Engineer: The target is a CHAT domain-containing protein, possibly just one domain of it, and its site is mostly helical. Our design is a 74-residue minibinder.

Target sequence: MVYVLEMSTDADIRQTQLDAAWGNAVTRYSWAQVSQGGLNIPAGSTIIVVAHGNDTEIGNAAPGTVDINESVFLATVHACMAANAAPARVYLSTCGTGLAIFTARVRLAATHNQVWHGVQLLGHHDAVAGPVPPSTALAWTQIF

Starting binder: QENYTFQDILRLIRRLEELLARAKEPTPRRKFDRFYERLPSLADLRSFGRASEELVEEVEADVEEEEREAAAAQ

Backbone model:
């Protein structure tokens, strides 16, 4: 089962499609739902996060509206999971430049909080136009 | 190093994690936690990379000293 977490309220992010290779077993949550948490996503799930991003934050393109740093990112995903559950894989799909630092910051946050042992985080360092690439695409870089 | 690539950053972080996993004493972890608190001020690849490399060097020295002391006590 694949879960899409919108970490932005921007219309272009809400309209982002997934490559058909992701299949039909997909549940998508809006930022309103994601930010409240308590979605009871089961352990071992695949998560796709969609947002705008830069080196320090993901969220909305406009500053001061939805701005999510690496610590909030981890806490937000954790709050969406079932109790004591971790995802198997998290694909961070952003259309910003400079995402290398943000994804590295997420890795450091996971180390700092001693969480996400055995979780794979994947991101891409170049802007990607169009649908979220399939899980096998070479555009994905494993962060951890 | 003055120019860091994304892959350089990942290599440094992976090395840091390896060292922290080897550490038996609390000092390497405390140095990492202090570094983590400074992270918001490290907003570009050069500053982030330099600070990460310095941390790795410090933690590596601590872990290697710890391992030497353990070996001598056997």

Analyst: The site centres on the target's helix from Ala100 to His112, with additional residues including Ser71 and the strand from Thr141 to Ile143. All structures and binding outcomes here are computed, without experimental support.

Engineer: Describe how the binder's Leu45Tyr variant compares with the start.

Analyst: It is predicted to bind about as well, so Leu45 stays. This helix 3 leucine rests against the target's Ile101. Tyrosine also reaches Ala100, with no evident benefit.

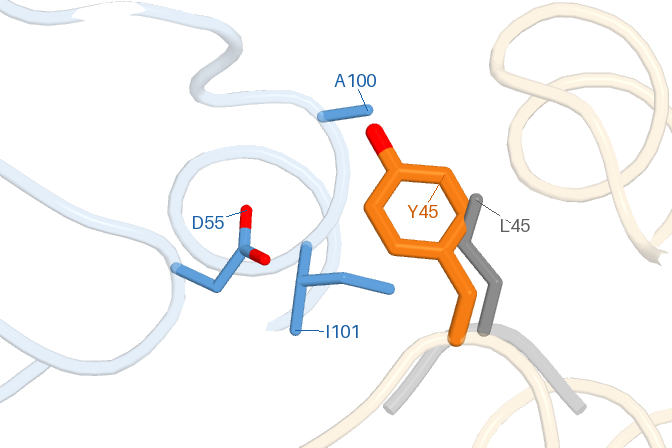
Leu45Tyr, with the old side chain gray, the new one orange, and target Asp55, Ala100 and Ile101 blue. These views use one predicted model apiece and draw its polar contacts as dashes; only those that persist from model to model count as bonds in the text.

Engineer: True or false: Ile9Met changes binding very little.

Analyst: True, as modelled. Ile9, in helix 1, only grazes the target's Ala104, and methionine finds no lasting contact. Ile9 stays.

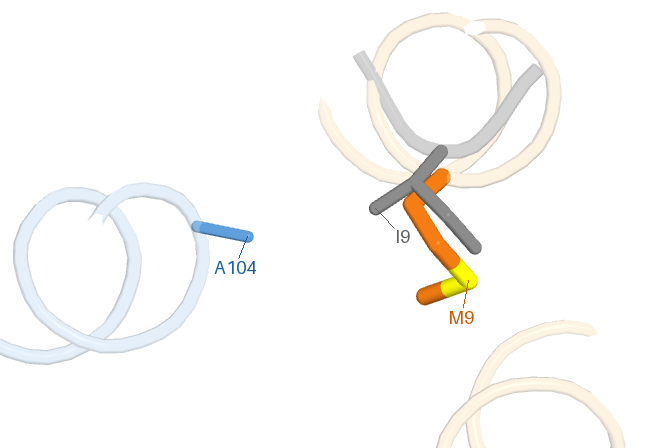
Ile9Met beside target Ala104.

Engineer: Does the design bind better with Phe32Leu?

Analyst: No, the prediction is worse. Phe32, in helix 2, lies against the target's Leu108, Thr111 and His112. Leucine hardly reaches them, suggesting it is too small to cover this patch.

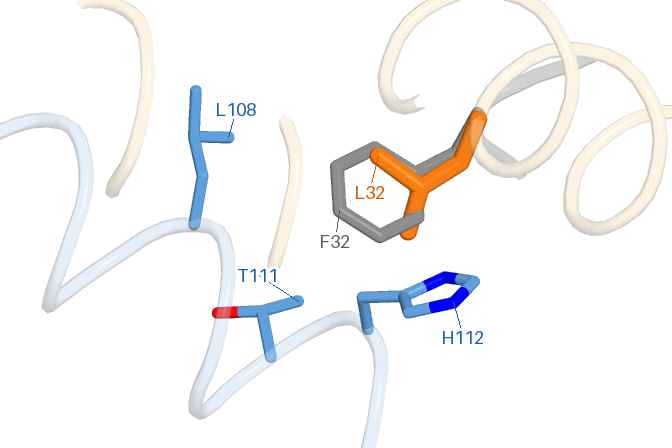
Phe32Leu with target Leu108, Thr111 and His112.

Engineer: Is Leu16Asp predicted to be an improvement?

Analyst: No, a large step backward. Leu16, in helix 1, lightly touches the target's Leu108, and the variant has no reliable placement. A charge may be costly beside that nonpolar residue, or may disturb the binder's own fold.

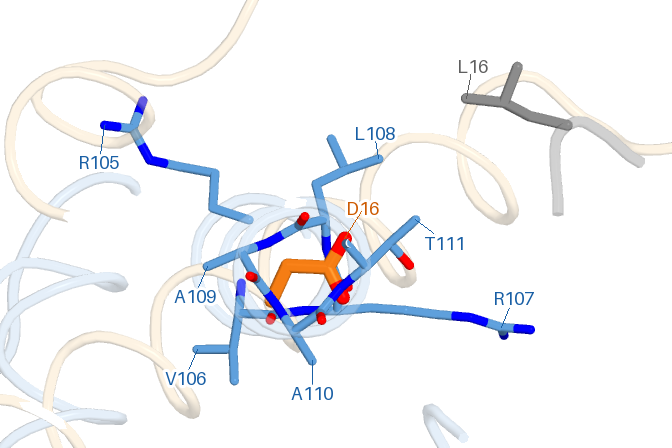
Leu16Asp overlaid on the earlier pose, with target Arg105 through Thr111.

Engineer: Does Arg29His+Phe32Gln gain or lose affinity?

Analyst: It loses much of its predicted affinity. In helix 2, Arg29 hydrogen-bonds to the target's backbone at Thr111 and His112, next to the patch under the binder's Phe32. The variant's binding position is uncertain, and neither mutation can be blamed separately.

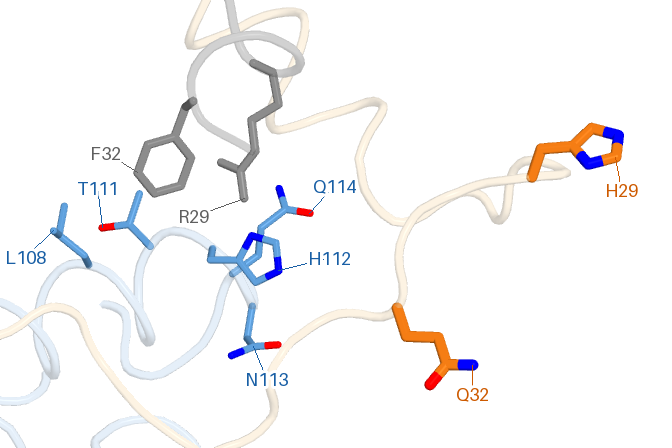
Arg29His+Phe32Gln overlaid on the earlier pose, with target Leu108, Thr111, His112 and Gln114.

Engineer: How does Ile9Leu+Leu39Pro bind compared with the best design so far?

Analyst: Far more weakly in the prediction, with no convincing arrangement on the target. Ile9 makes little contact, but Leu39, in helix 2, sits against the target's Arg105 and Leu108, and its backbone hydrogen-bonds to that arginine. Proline could distort the helix, though this trial doesn't isolate it.

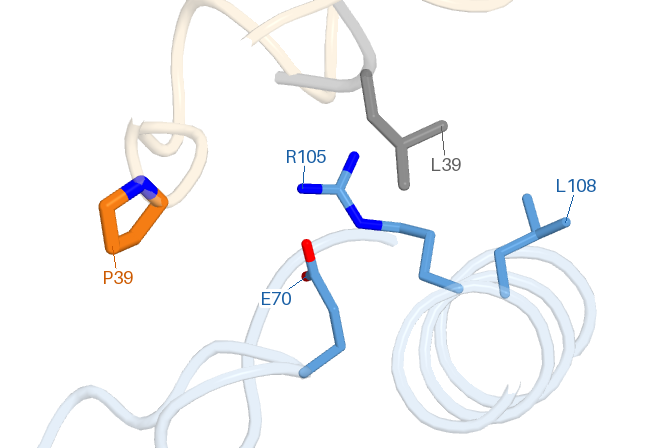
Leu39Pro overlaid on the earlier pose, with target Glu70, Arg105 and Leu108.

Engineer: True or false: Asp44Gln makes little difference.

Analyst: True, predicted binding is similar. Either loop residue just brushes the target's Ile101, so the charge seems unimportant. The start remains the best design so far.

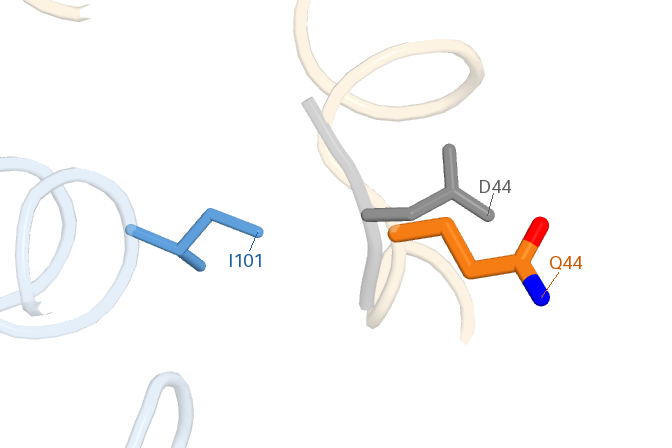
Asp44Gln near target Ile101.

Engineer: Does Arg29Trp make the design bind better?

Analyst: Yes, modelled binding improves, and Trp29 is carried forward. Arginine's hydrogen bonds to the target's backbone give way to tryptophan packing against Thr111. The binder's Phe35 also meets target Leu108, while its Glu17 and Asp33 lose some packing. A broad ring may suit this end of the target helix better than a flexible, charged chain.

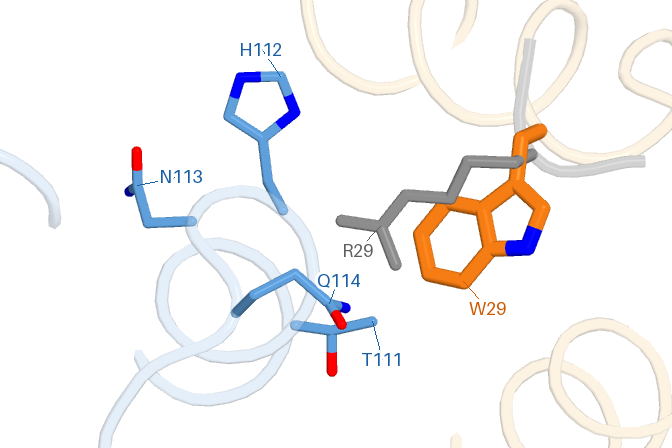
Arg29Trp with target Thr111 through Gln114.

Engineer: Is Ile13Tyr expected to improve on that design?

Analyst: No, it is a large setback. Ile13, in helix 1, fits against the target's Ala104, Arg107 and Leu108. Tyrosine loses the Arg107 contact, perhaps because its long ring fits poorly where a compact, branched side chain sits.

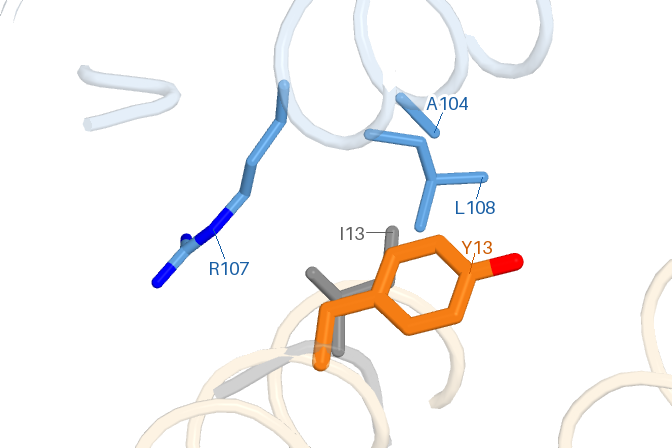
Ile13Tyr with target Ala104, Arg107 and Leu108.

Engineer: Explain whether Glu17Trp+Phe32Tyr gains or loses affinity.

Analyst: Computed affinity falls sharply, and no dependable complex emerges. Glu17, in helix 1, forms a salt bridge with the target's Arg107 and a hydrogen bond to Thr111. Tryptophan removes that charge, while tyrosine adds a hydroxyl to the binder's closely packed Phe32 ring. Either could be responsible.

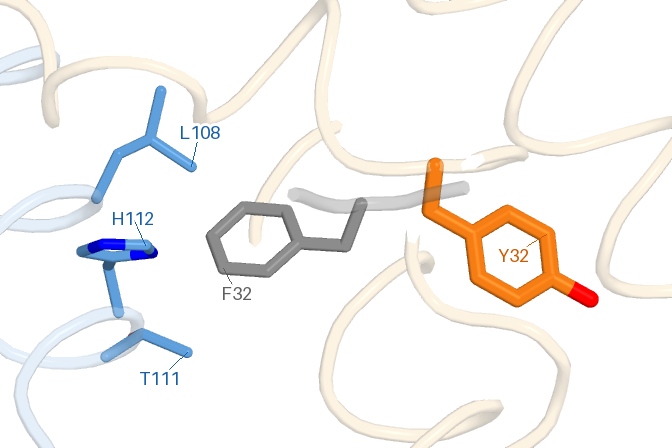
Phe32Tyr overlaid on the earlier pose, with target Leu108, Thr111 and His112.

Engineer: Describe how Ile9Phe+Leu45His binds.

Analyst: About like the best design so far, by prediction, so neither mutation is kept. Phe9 gains contact with the target's Ile101, which His45 touches as leucine does. The backbone of the binder's Leu42 loses a hydrogen bond to target Arg105, so gains and losses may cancel.

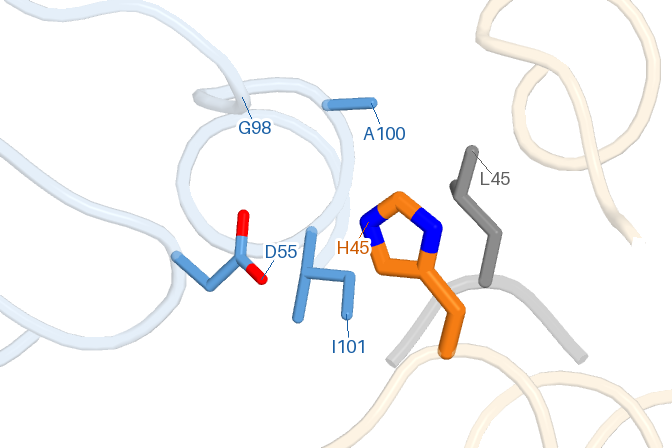
Leu45His with target Asp55, Ala100 and Ile101.

Engineer: True or false: Phe48Met leaves binding nearly unchanged.

Analyst: False; predicted binding deteriorates greatly. Phe48, in helix 3, covers the target's Ile101, Ala104 and Leu108, and the variant cannot be placed with confidence. Methionine is also nonpolar, so its shape or flexibility may be the problem.

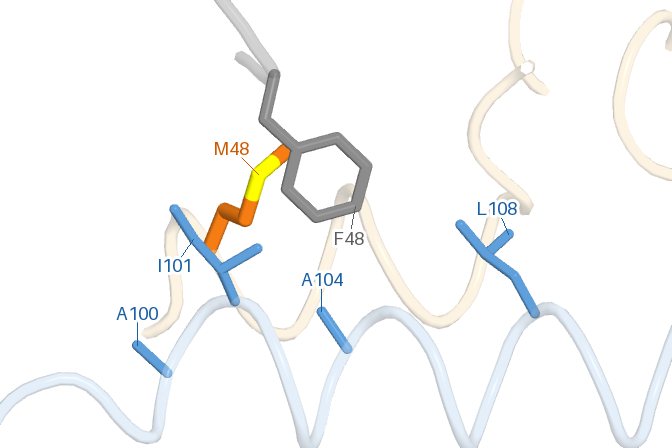
Phe48Met overlaid on the earlier pose, with target Ile101, Ala104 and Leu108.

Engineer: Is binding better with Leu10Phe+Leu39Asp?

Analyst: No, it is modelled as far worse, with no trustworthy pose. Leu10, in helix 1, skims the target's Arg107 and the strand around Gln142. Phenylalanine adds bulk there, while aspartate replaces a nonpolar contact with target Leu108. This trial alone cannot separate the two.

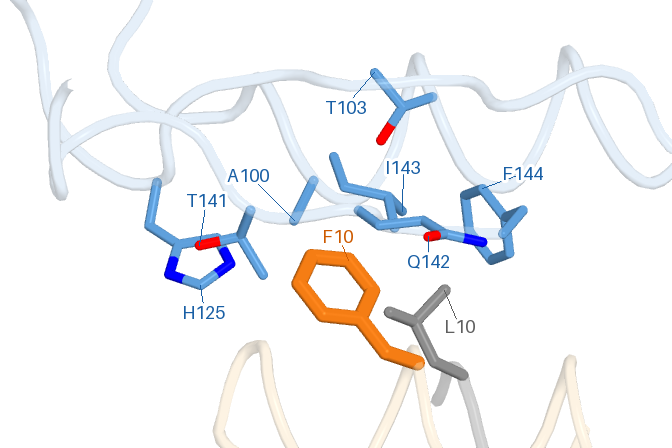
Leu10Phe with target His125 and Thr141 through Phe144.

Engineer: Is Leu39Asp alone a predicted improvement?

Analyst: No, a large step backward. Aspartate keeps neither the packing against the target's Leu108 nor the backbone hydrogen bond to Arg105. Despite that nearby positive charge, the position apparently needs a nonpolar side chain. This mutation could account for the preceding loss by itself.

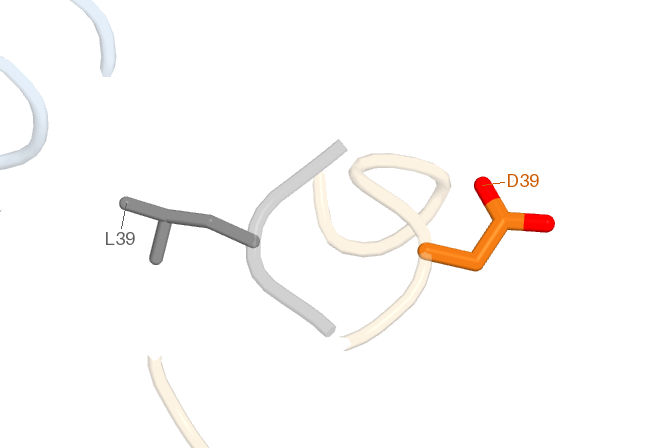
Leu39Asp, with the old binder overlaid on the new pose.

Engineer: Does Leu10Arg+Leu39Pro gain or lose affinity?

Analyst: It is expected to lose heavily, and its placement is unresolved. Arginine brings positive charge near the target's Arg107, and proline replaces the leucine that meets target Leu108. Both pairs containing Leu39Pro fare badly, which casts suspicion on proline without isolating it.

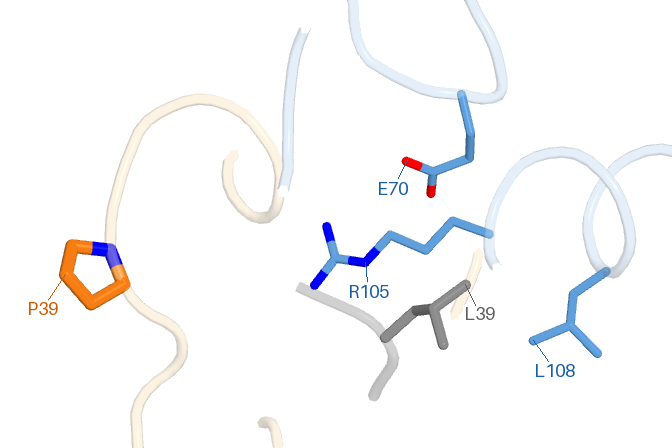
Leu39Pro overlaid on the earlier pose, beside target Glu70, Arg105 and Leu108.

Engineer: How does Arg14Gly compare with the best design so far?

Analyst: It is predicted to bind more tightly, so Gly14 joins Trp29. Arg14, in helix 1, holds a positive charge close to the target's Arg107. Glycine scarcely contacts that residue, so the gain probably comes from relieving repulsion.

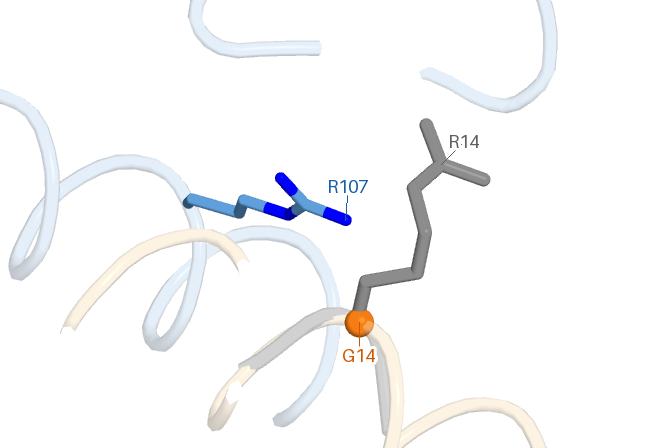
Arg14Gly beside target Arg107.

Engineer: True or false: Gly14Gln+Phe32Ser has little effect.

Analyst: False; computed binding is far poorer, with no well-defined complex. Glutamine adds a neutral side chain near the target's Arg107, and serine removes the ring covering target Leu108, Thr111 and His112. Given Phe32Leu, losing the ring is a plausible cause, but glutamine's share is unknown.

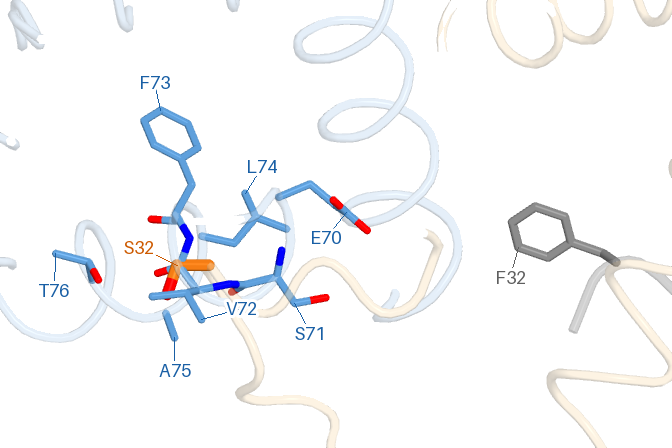
Phe32Ser overlaid on the earlier pose, with target Glu70 through Thr76.

Engineer: Does the design bind better with Tyr36Gln?

Analyst: No, much worse by prediction. Tyr36, in helix 2, hydrogen-bonds to the target's Ser71 and lies across Leu108, Ala109 and His112. Glutamine keeps the His112 contact and bonds to the Leu108 backbone, which apparently cannot replace the ring's packing and the bond to Ser71.

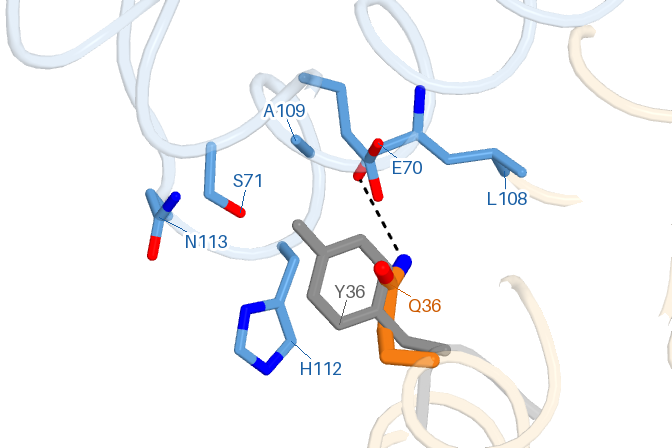
Tyr36Gln with target Ser71, Leu108, Ala109 and His112.

Engineer: Is Ala43Lys+Phe48Leu predicted to improve on the best design so far?

Analyst: Yes, it is an improvement, and both mutations are kept. In a binder loop, Lys43 brushes the target's Asp55 and Ile101, as alanine does, and also Arg105. Leu48 touches target Ile101, Ala104 and Leu108 more lightly than phenylalanine. Lysine might attract Asp55, but the contacts don't explain the gain, and neither mutation is isolated.

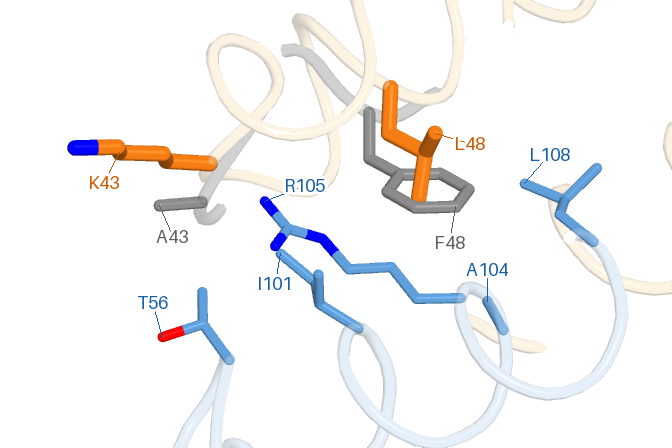
Ala43Lys+Phe48Leu with target Ile101, Ala104, Arg105 and Leu108.

Engineer: Which design ranks highest overall?

Analyst: The one carrying Arg14Gly+Arg29Trp+Ala43Lys+Phe48Leu. It is predicted to bind far better than the start, with a confidently modelled interface.

Final sequence: QENYTFQDILRLIGRLEELLARAKEPTPWRKFDRFYERLPSLKDLRSLGRASEELVEEVEADVEEEEREAAAAQ

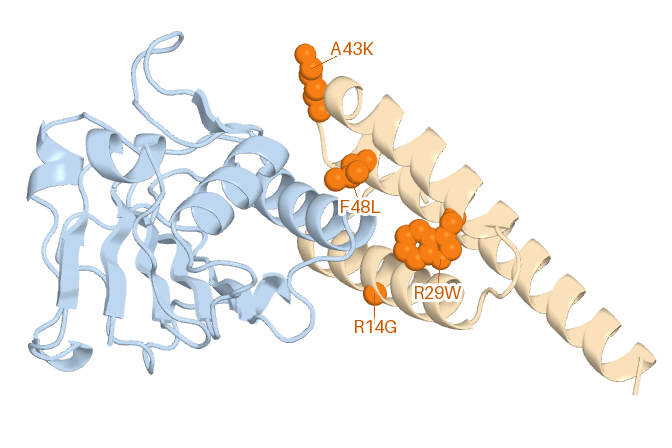
The final complex, with the target pale blue, the binder pale orange, and side chains that differ from the start as orange spheres.

Engineer: What does this target want from a binder?

Analyst: The predictions favor nonpolar packing around the target's Leu108, supplied by a compact Ile13, aromatic Phe32 and Tyr36, and Leu39, with Leu16 and Phe35 alongside. At the edges they favor tryptophan at binder position 29 and no positive charge at 14. Polar contacts link binder Glu17 to target Arg107 and Thr111, binder Tyr36 to target Ser71, and the binder's backbone at 39 and 42 to target Arg105. The binder's Phe6 covers target Ile143, though no trial tests it.

Binder positions 9, 44 and 45 appear tolerant, while 48 accepts leucine alongside Lys43 but not methionine alone. The predictions argue against aspartate at 16 or 39, tyrosine at 13, giving up the rings at 32 or 36, and probably proline at 39.